# Side-chain changes in a minibinder for an ABM domain-containing protein

The starting design was a helical minibinder of 89 residues, set against an ABM domain-containing protein. One of its loops ran alongside a target strand, while its third and fourth helices faced the neighbouring helical surface.

Target sequence: MLTIIAEIRTKSGGQHRQNVLDAFQKIIPTVLAEDGCHGYEPLVDHKSNASFQTQEPDMIVMLEKWESVAHLEAHLATHHMQAHHEAVKDDVVDVKIKILESGV

Starting binder sequence: SEVEELRRKVEGASLEELIEVAKRIMEISAEYYRRYPTKAFFSFIYIQAKAIVDEAEEDEEEVREELRELLEQLRELIEEAEEEAAAAQ

In silico complex, binder last:
Amino acid sequence: MLTIIAEIRTKSGGQHRQNVLDAFQKIIPTVLAEDGCHGYEPLVDHKSNASFQTQEPDMIVMLEKWESVAHLEAHLATHHMQAHHEAVKDDVVDVKIKILESGV
Amino acid sequence: SEVEELRRKVEGASLEELIEVAKRIMEISAEYYRRYPTKAFFSFIYIQAKAIVDEAEEDEEEVREELRELLEQLRELIEEAEEEAAAAQ
Repeated sequence: MLTIIAEIRTKSGGQHRQNVLDAFQKIIPTVLAEDGCHGYEPLVDHKSNASFQTQEPDMIVMLEKWESVAHLEAHLATHHMQAHHEAVKDDVVDVKIKILESGV
Repeated sequence: SEVEELRRKVEGASLEELIEVAKRIMEISAEYYRRYPTKAFFSFIYIQAKAIVDEAEEDEEEVREELRELLEQLRELIEEAEEEAAAAQ
């Protein structure tokens, strides 16, 4: 079981982050039905305003669970992910992907 | 540019030549991802081109259409990445 952290930075202002969140909302049921998917969750800053919270108003953190790198590669090769990528390309500045496993 | 040459080549290419185009897309996208490591969309292009190479269908016209779209995406992503890099200078 792999844990994926994708850090997606959007353009500032306007509706850029919301557009990407809306696009994710459309595909979540499809992605959760893919073989090997065990979690697919877009996350944003909690509104807690705790003093130690680093706030990043233009960041979306994807928390994903996939059975293997092969399942993740198959996911990224789907037509719905290609369409998603095209739909959000003008809103997104950076994407960094971490493929993680339990450290302990 | 090499991407524009590949876009022209796709229109007259046989299935074997289309698979060669997909392999070139893999190489170009991997090079650009190394250059711009925060642009993971280059890796998505790589993965999609690799799927064409690994699962090459016998339907030449479907492969041609997929490569047209992928080359357009690659061209746009390169332009965007290079414009951003130039603006940061």

In the binder's loop, Thr38 paired its backbone with target Val95, and Lys39 hydrogen-bonded to the backbone of target Val93. Along the binder's third helix, Ala40, Phe41, Phe44 and Ile47 covered a largely nonpolar patch that included target Leu76, Val95 and Ile97.

Every structure here was computed, and every verdict on binding is a prediction from the modelled interface, with nothing measured. Each design was compared with the reference, meaning the best design up to that point.

1. E76Q left predicted binding about the same. Binder Glu76, on the fourth helix, had formed a salt bridge with target Lys89 while sitting near the negative charge of target Glu86. Glutamine instead hydrogen-bonded to target Lys89 and Asp90. Removing an attraction and a repulsion together may have been an even trade, and the change was not kept.

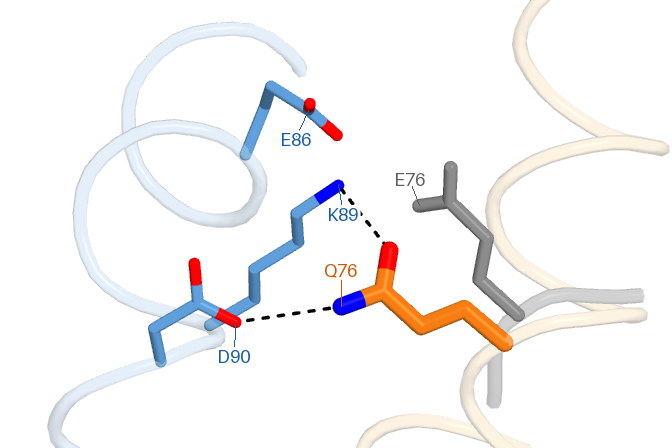
E76Q is shown with the old side chain in gray, the new one in orange, and target Glu86, Lys89 and Asp90 in blue. Each close-up shows one of several predicted models, with close polar atoms joined by dashes; a bond that most other predictions lack is treated as absent in the text.

2. T38N/A40M was predicted to diminish binding sharply. Binder Thr38 had held target Asp94, Val95 and Lys96, and binder Ala40 had rested against target Val95 and Ile97. With both replaced, the binder could not be placed reliably, so there were no new contacts to interpret. The pair was dropped.

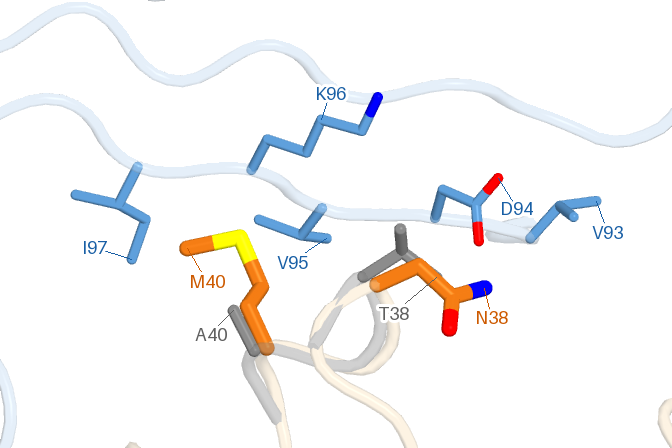
T38N/A40M is laid onto the earlier design's pose, beside target Val93 through Ile97.

3. A40M alone made the modelled interaction much weaker. Again no dependable bound arrangement emerged, so this change was sufficient for a large loss. Binder Ala40 had put only a methyl group against target Val95 and Ile97, and methionine probably needed more room than the close approach to the strand allowed.

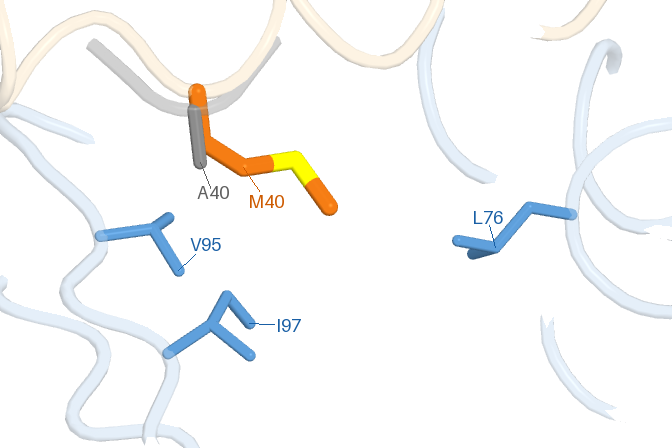
A40M appears with target Leu76, Val95 and Ile97.

4. T38Y was expected to hurt. The tyrosine preserved the backbone pairing with target Val95 and still touched target Asp94, but it lost threonine's hydrogen bond to that aspartate and its contact with target Lys96. Although both side chains carry a hydroxyl, tyrosine's probably lay too far out to serve. The starting design remained the reference.

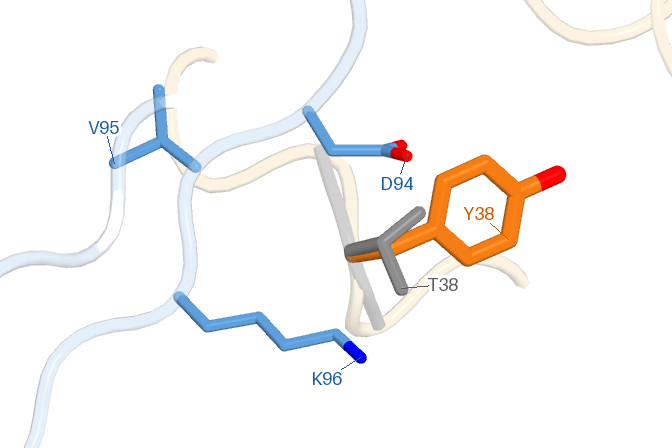
T38Y is seen beside target Asp94, Val95 and Lys96.

5. Q73S was predicted to boost binding. On the fourth helix, binder Gln73 had only grazed target Gln82 and Glu86, and serine retained just a faint contact with the latter. Trimming a flexible side chain that contributed little may have eased the fit, though the contacts offered no clear explanation. This design became the reference.

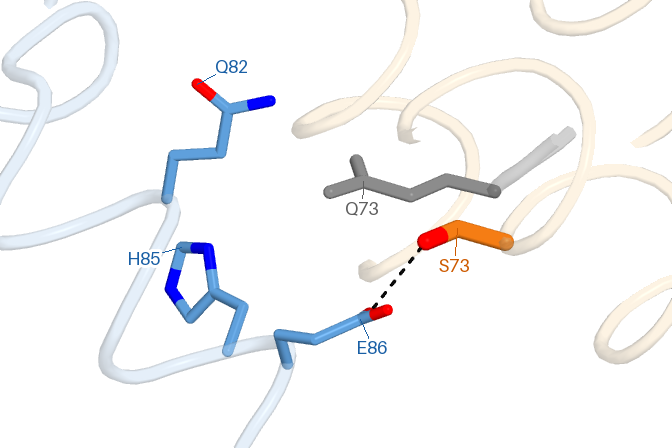
Q73S is shown near target Gln82, His85 and Glu86.

6. With F44H/E66H, the modelled interaction got weaker. In the reference, binder Phe44 lay against target Leu76, His85 and Ile97, whereas histidine reached only the leucine. Binder Glu66 had brushed target His79, and its replacement hydrogen-bonded to target Gln82. Binder Gln48 and Glu69 also gained hydrogen bonds, but binder Lys39 lost a salt bridge to target Asp94, and binder Phe41 lost contact with target Lys89. The added polar contacts apparently could not repay these losses, and neither change was kept.

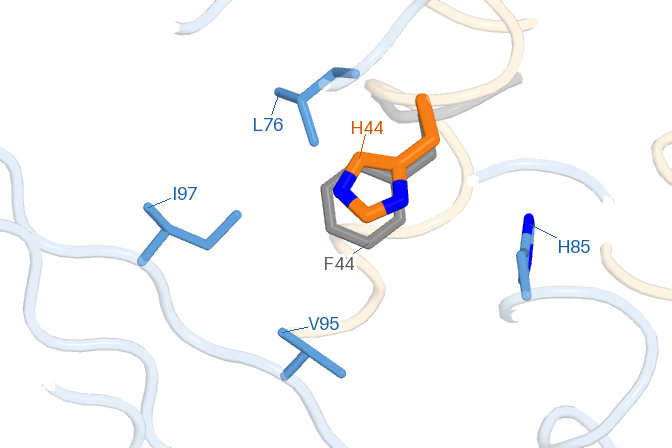
F44H appears among target Leu76, His85, Val95 and Ile97.

7. I47M/A51Q was predicted to diminish binding. Binder Ile47 had covered target Leu76 and Ala77, while methionine lay against target Glu73 instead. Binder Gln51 made fuller contact with target Ala77 than alanine had. Losing the branched side chain from that nonpolar spot was a plausible cost, although the two changes were not separated. Both were discarded.

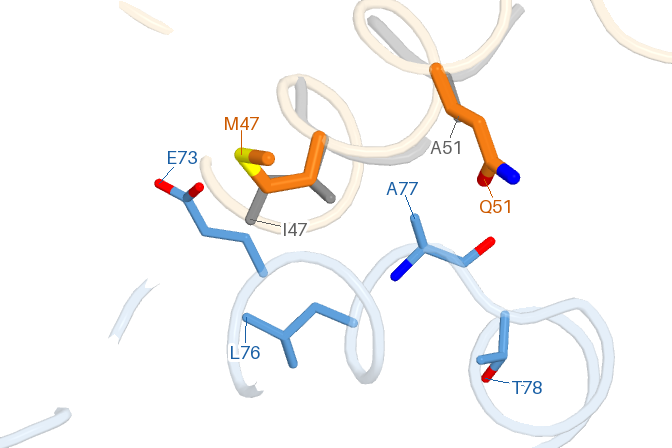
I47M/A51Q is shown with target Glu73, Leu76, Ala77 and Thr78.

8. K50R was expected neither to help nor to hurt. Binder Lys50, on the third helix, had no lasting partner on the target, and arginine formed a salt bridge with target Glu73. Exposed charges give up favourable contacts with water when they pair, which may have cancelled the gain. The reference kept its lysine.

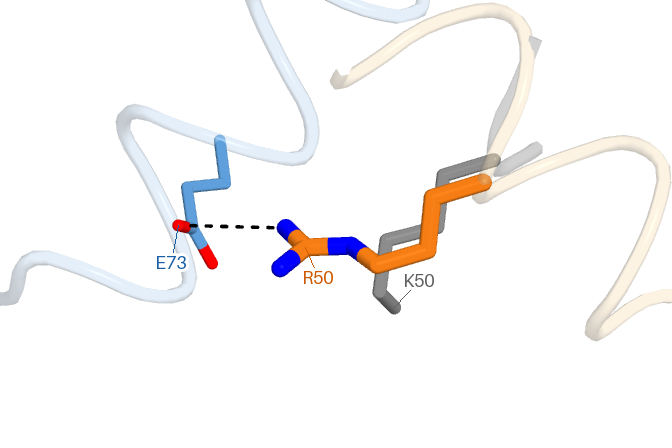
K50R is drawn with target Glu73.

9. T38S/F44Y made the modelled interaction far weaker. Binder Ser38 reproduced threonine's contacts with the strand. Binder Tyr44, however, kept target His85 while losing target Leu76 and Ile97, and binder Phe41 came away from target Val92. This pattern suggested that tyrosine's hydroxyl suited the nonpolar patch poorly, but a paired change could not establish that. The design was set aside.

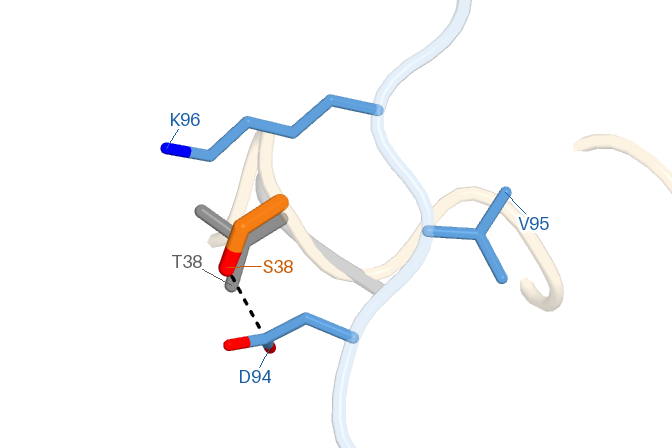
T38S appears beside target Asp94, Val95 and Lys96.

10. E62Y made no appreciable difference to predicted binding. Neither glutamate nor tyrosine at this position on the binder's fourth helix touched the target consistently. The aromatic ring presumably had no surface within easy reach, and it was not retained.

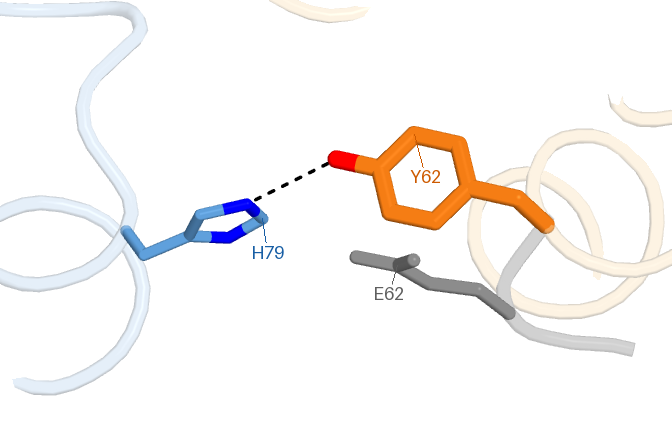
E62Y is shown with target His79.

11. A40L was expected to hurt badly. In the reference, binder Ala40 made a backbone hydrogen bond with target Val95 and nestled against that residue and target Ile97. The leucine design had no trustworthy placement on the target. Leucine is nonpolar too, so bulk was the likelier difficulty.

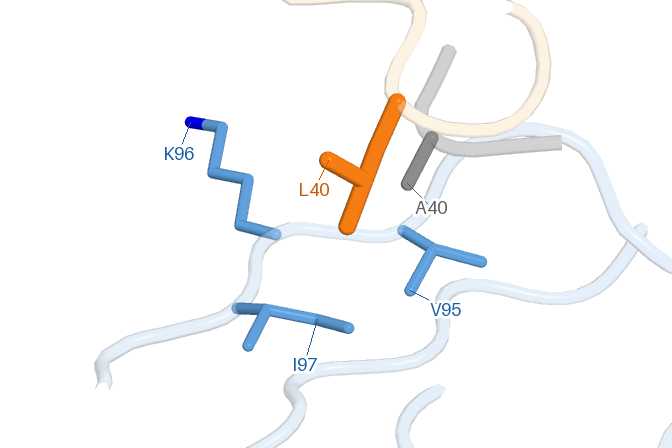
A40L is seen with target Val95, Lys96 and Ile97.

12. T38H/F44H was predicted to diminish binding greatly. It replaced both binder Thr38, which gripped the target strand, and binder Phe44, which spanned target Leu76, His85 and Ile97. Where this design would sit remained uncertain. Disturbing both regions may have left too little to hold it in place, though the share of each change was unknown.

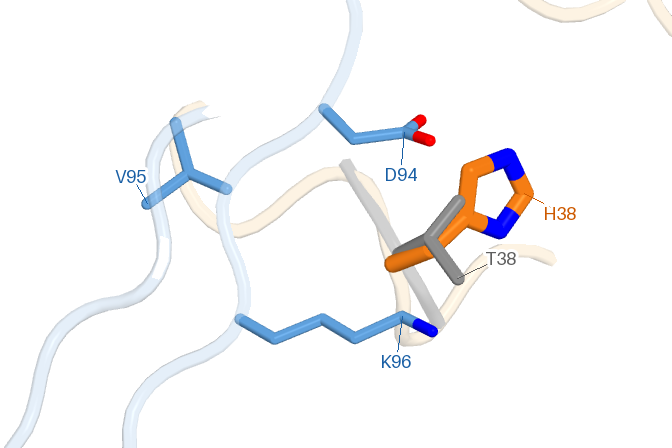
T38H is drawn beside target Asp94, Val95 and Lys96.

13. A40M, now on the reference carrying Q73S, made the modelled interaction much weaker again. The snug contact of binder Ala40 with target Val95 and Ile97 gave way to a complex that could not be modelled reliably. The serine on the fourth helix had apparently done nothing to make room here, and alanine stayed.

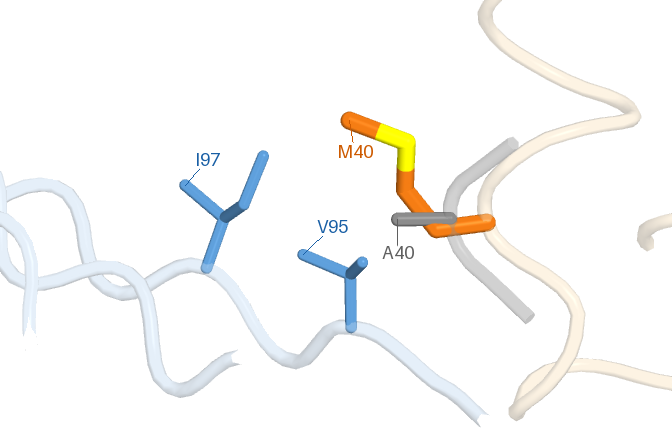
A40M is shown next to target Val95 and Ile97.

14. S43Y was expected to help. Binder Ser43, on the third helix, had made no sustained contact, whereas tyrosine lay against target Leu76 and hydrogen-bonded to target Glu73. Binder Ile47 also gained contact with that glutamate. Tyrosine seemed well matched to this border of the patch, offering a ring for nonpolar surface and a hydroxyl for the acid beside it. S43Y joined Q73S in the reference.

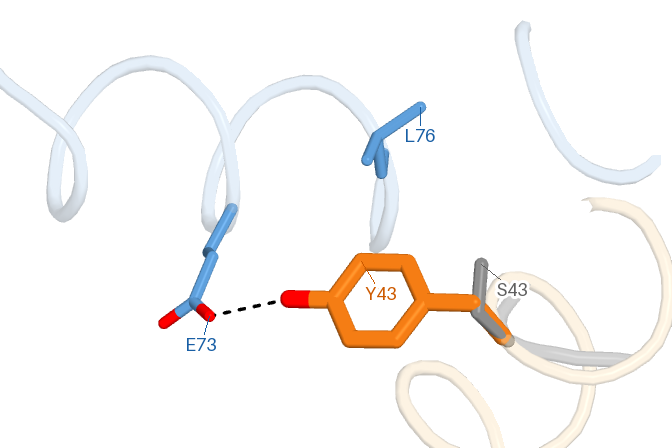
S43Y appears with target Glu73 and Leu76.

15. After E80Y, the modelled interaction was essentially unchanged. Binder Glu80, on the fourth helix, had been near the like charge of target Asp90. Tyrosine removed that pairing but only skimmed target Val93. The repulsion was perhaps mild and the new contact too slight to matter, so the reference stood.

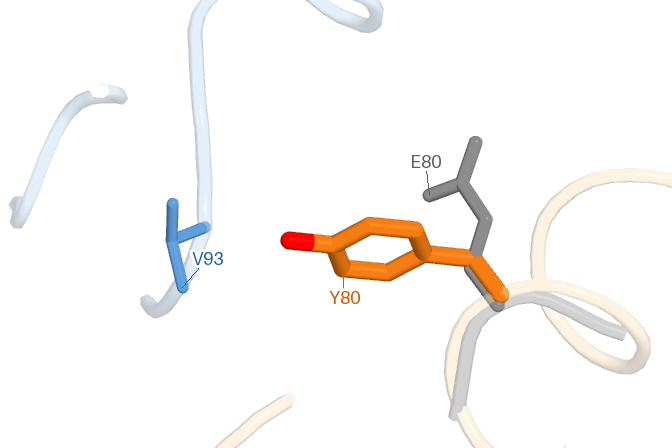
E80Y is drawn with target Val93.

16. T38S/K50R was predicted to boost binding. Binder Ser38 preserved the hydrogen bond to target Asp94, the contact with target Lys96 and the backbone pairing with target Val95. Binder Arg50 added a salt bridge to target Glu73 that lysine had not made. K50R alone had been neutral, but that was before binder Tyr43 engaged the same glutamate, so the gain could have come from either change or their combination. Both were carried forward.

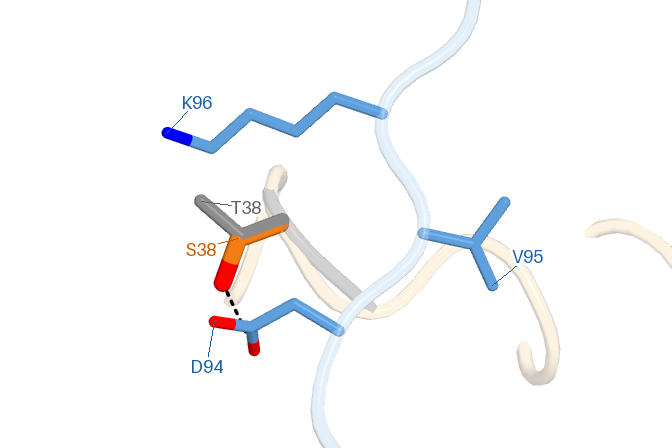
T38S is shown alongside target Asp94, Val95 and Lys96.

17. With L70T/E76W, the modelled interaction got far weaker. Binder Trp76 found no stable contact to replace glutamate's salt bridge with target Lys89, and the binder adopted a different pose. Binder position 70 had no steady target contact as either leucine or threonine, but threonine, which is less suited to helices, might have disturbed the binder's own structure. The cause stayed unresolved, and both changes were dropped.

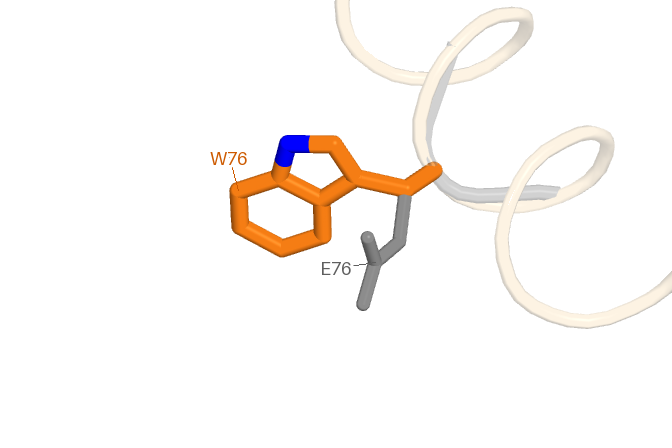
E76W is shown with the old binder laid onto the new pose, with no target residue near enough to draw.

18. A40F/F44H was expected to hurt severely. Binder Phe40 kept alanine's contacts with target Val95 and Ile97 and reached target Leu76, but the backbone hydrogen bond at this position disappeared. Binder His44 touched target Leu76, Met81 and His85 and hydrogen-bonded to the leucine's backbone, while losing target Ile97. The bulk of binder Phe40 may have pried the backbone away from the strand, although the histidine could also have contributed. Neither was kept.

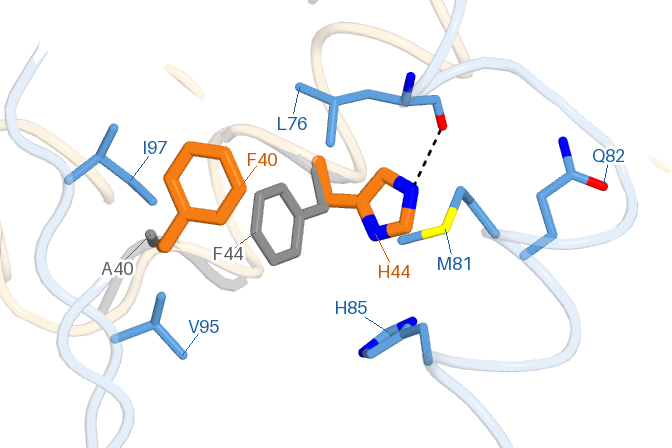
A40F/F44H appears among target Leu76, Met81, Gln82, His85, Val95 and Ile97.

19. I47T was predicted to diminish binding steeply. Binder Ile47 had rested on target Glu73, Leu76 and Ala77, and threonine held only the leucine. Both side chains branch close to the backbone, so the loss pointed to isoleucine's greater reach and nonpolar surface as the useful features. Isoleucine was retained.

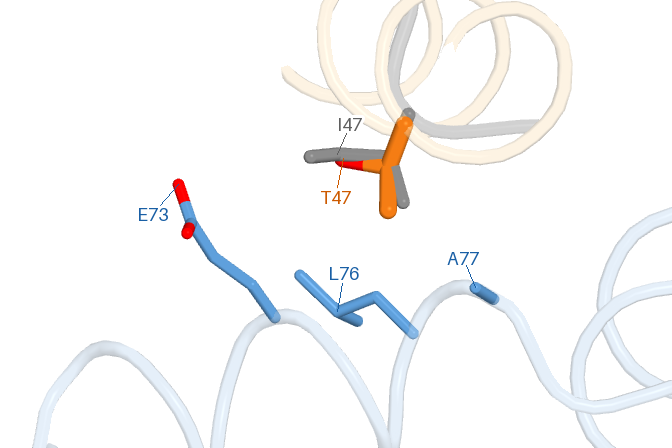
I47T is seen with target Glu73, Leu76 and Ala77.

The best design overall was design 16, which carried T38S/S43Y/K50R/Q73S. Its predicted binding was far stronger than that of the starting design, and its interface was modelled with confidence.

Final binder sequence: SEVEELRRKVEGASLEELIEVAKRIMEISAEYYRRYPSKAFFYFIYIQARAIVDEAEEDEEEVREELRELLESLRELIEEAEEEAAAAQ

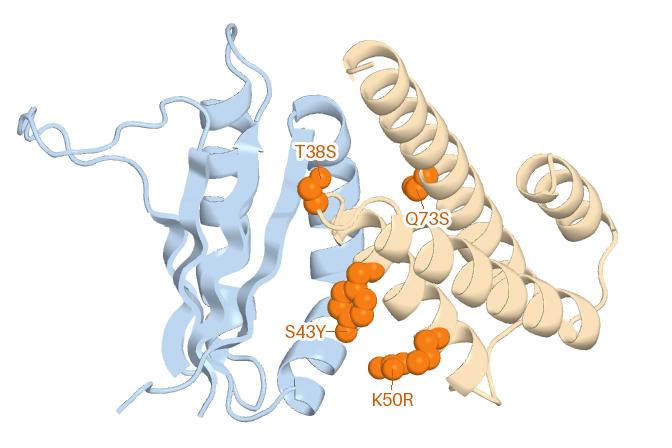
The whole final complex shows the target in pale blue and the binder in pale orange, with the side chains changed by T38S/S43Y/K50R/Q73S as orange spheres.

For this target, the predictions favoured a binder whose backbone lay close to the strand at target Val93 through Ile97. That meant a small hydroxyl side chain, serine or threonine, at binder position 38 and alanine at position 40, with binder Lys39 between them pairing with target Asp94. Beyond the strand, they favoured nonpolar coverage from the third helix: binder Phe41 on target His85, Lys89 and Val95, binder Phe44 across target Leu76, His85 and Ile97, and binder Ile47 on target Leu76 and Ala77.

At the rim, the predictions preferred tyrosine at binder position 43, reaching target Glu73 and Leu76, and a small serine at binder position 73. Binder Arg50 and Glu76 supplied salt bridges, although single changes at those positions made little predicted difference, as did tyrosines at outlying binder positions 62 and 80. The clearest things to avoid were a bulky side chain at binder position 40 and a shorter, more polar one at 47. Histidine and tyrosine at binder position 44 also looked unfavourable, with the caution that they were only ever tried alongside another change.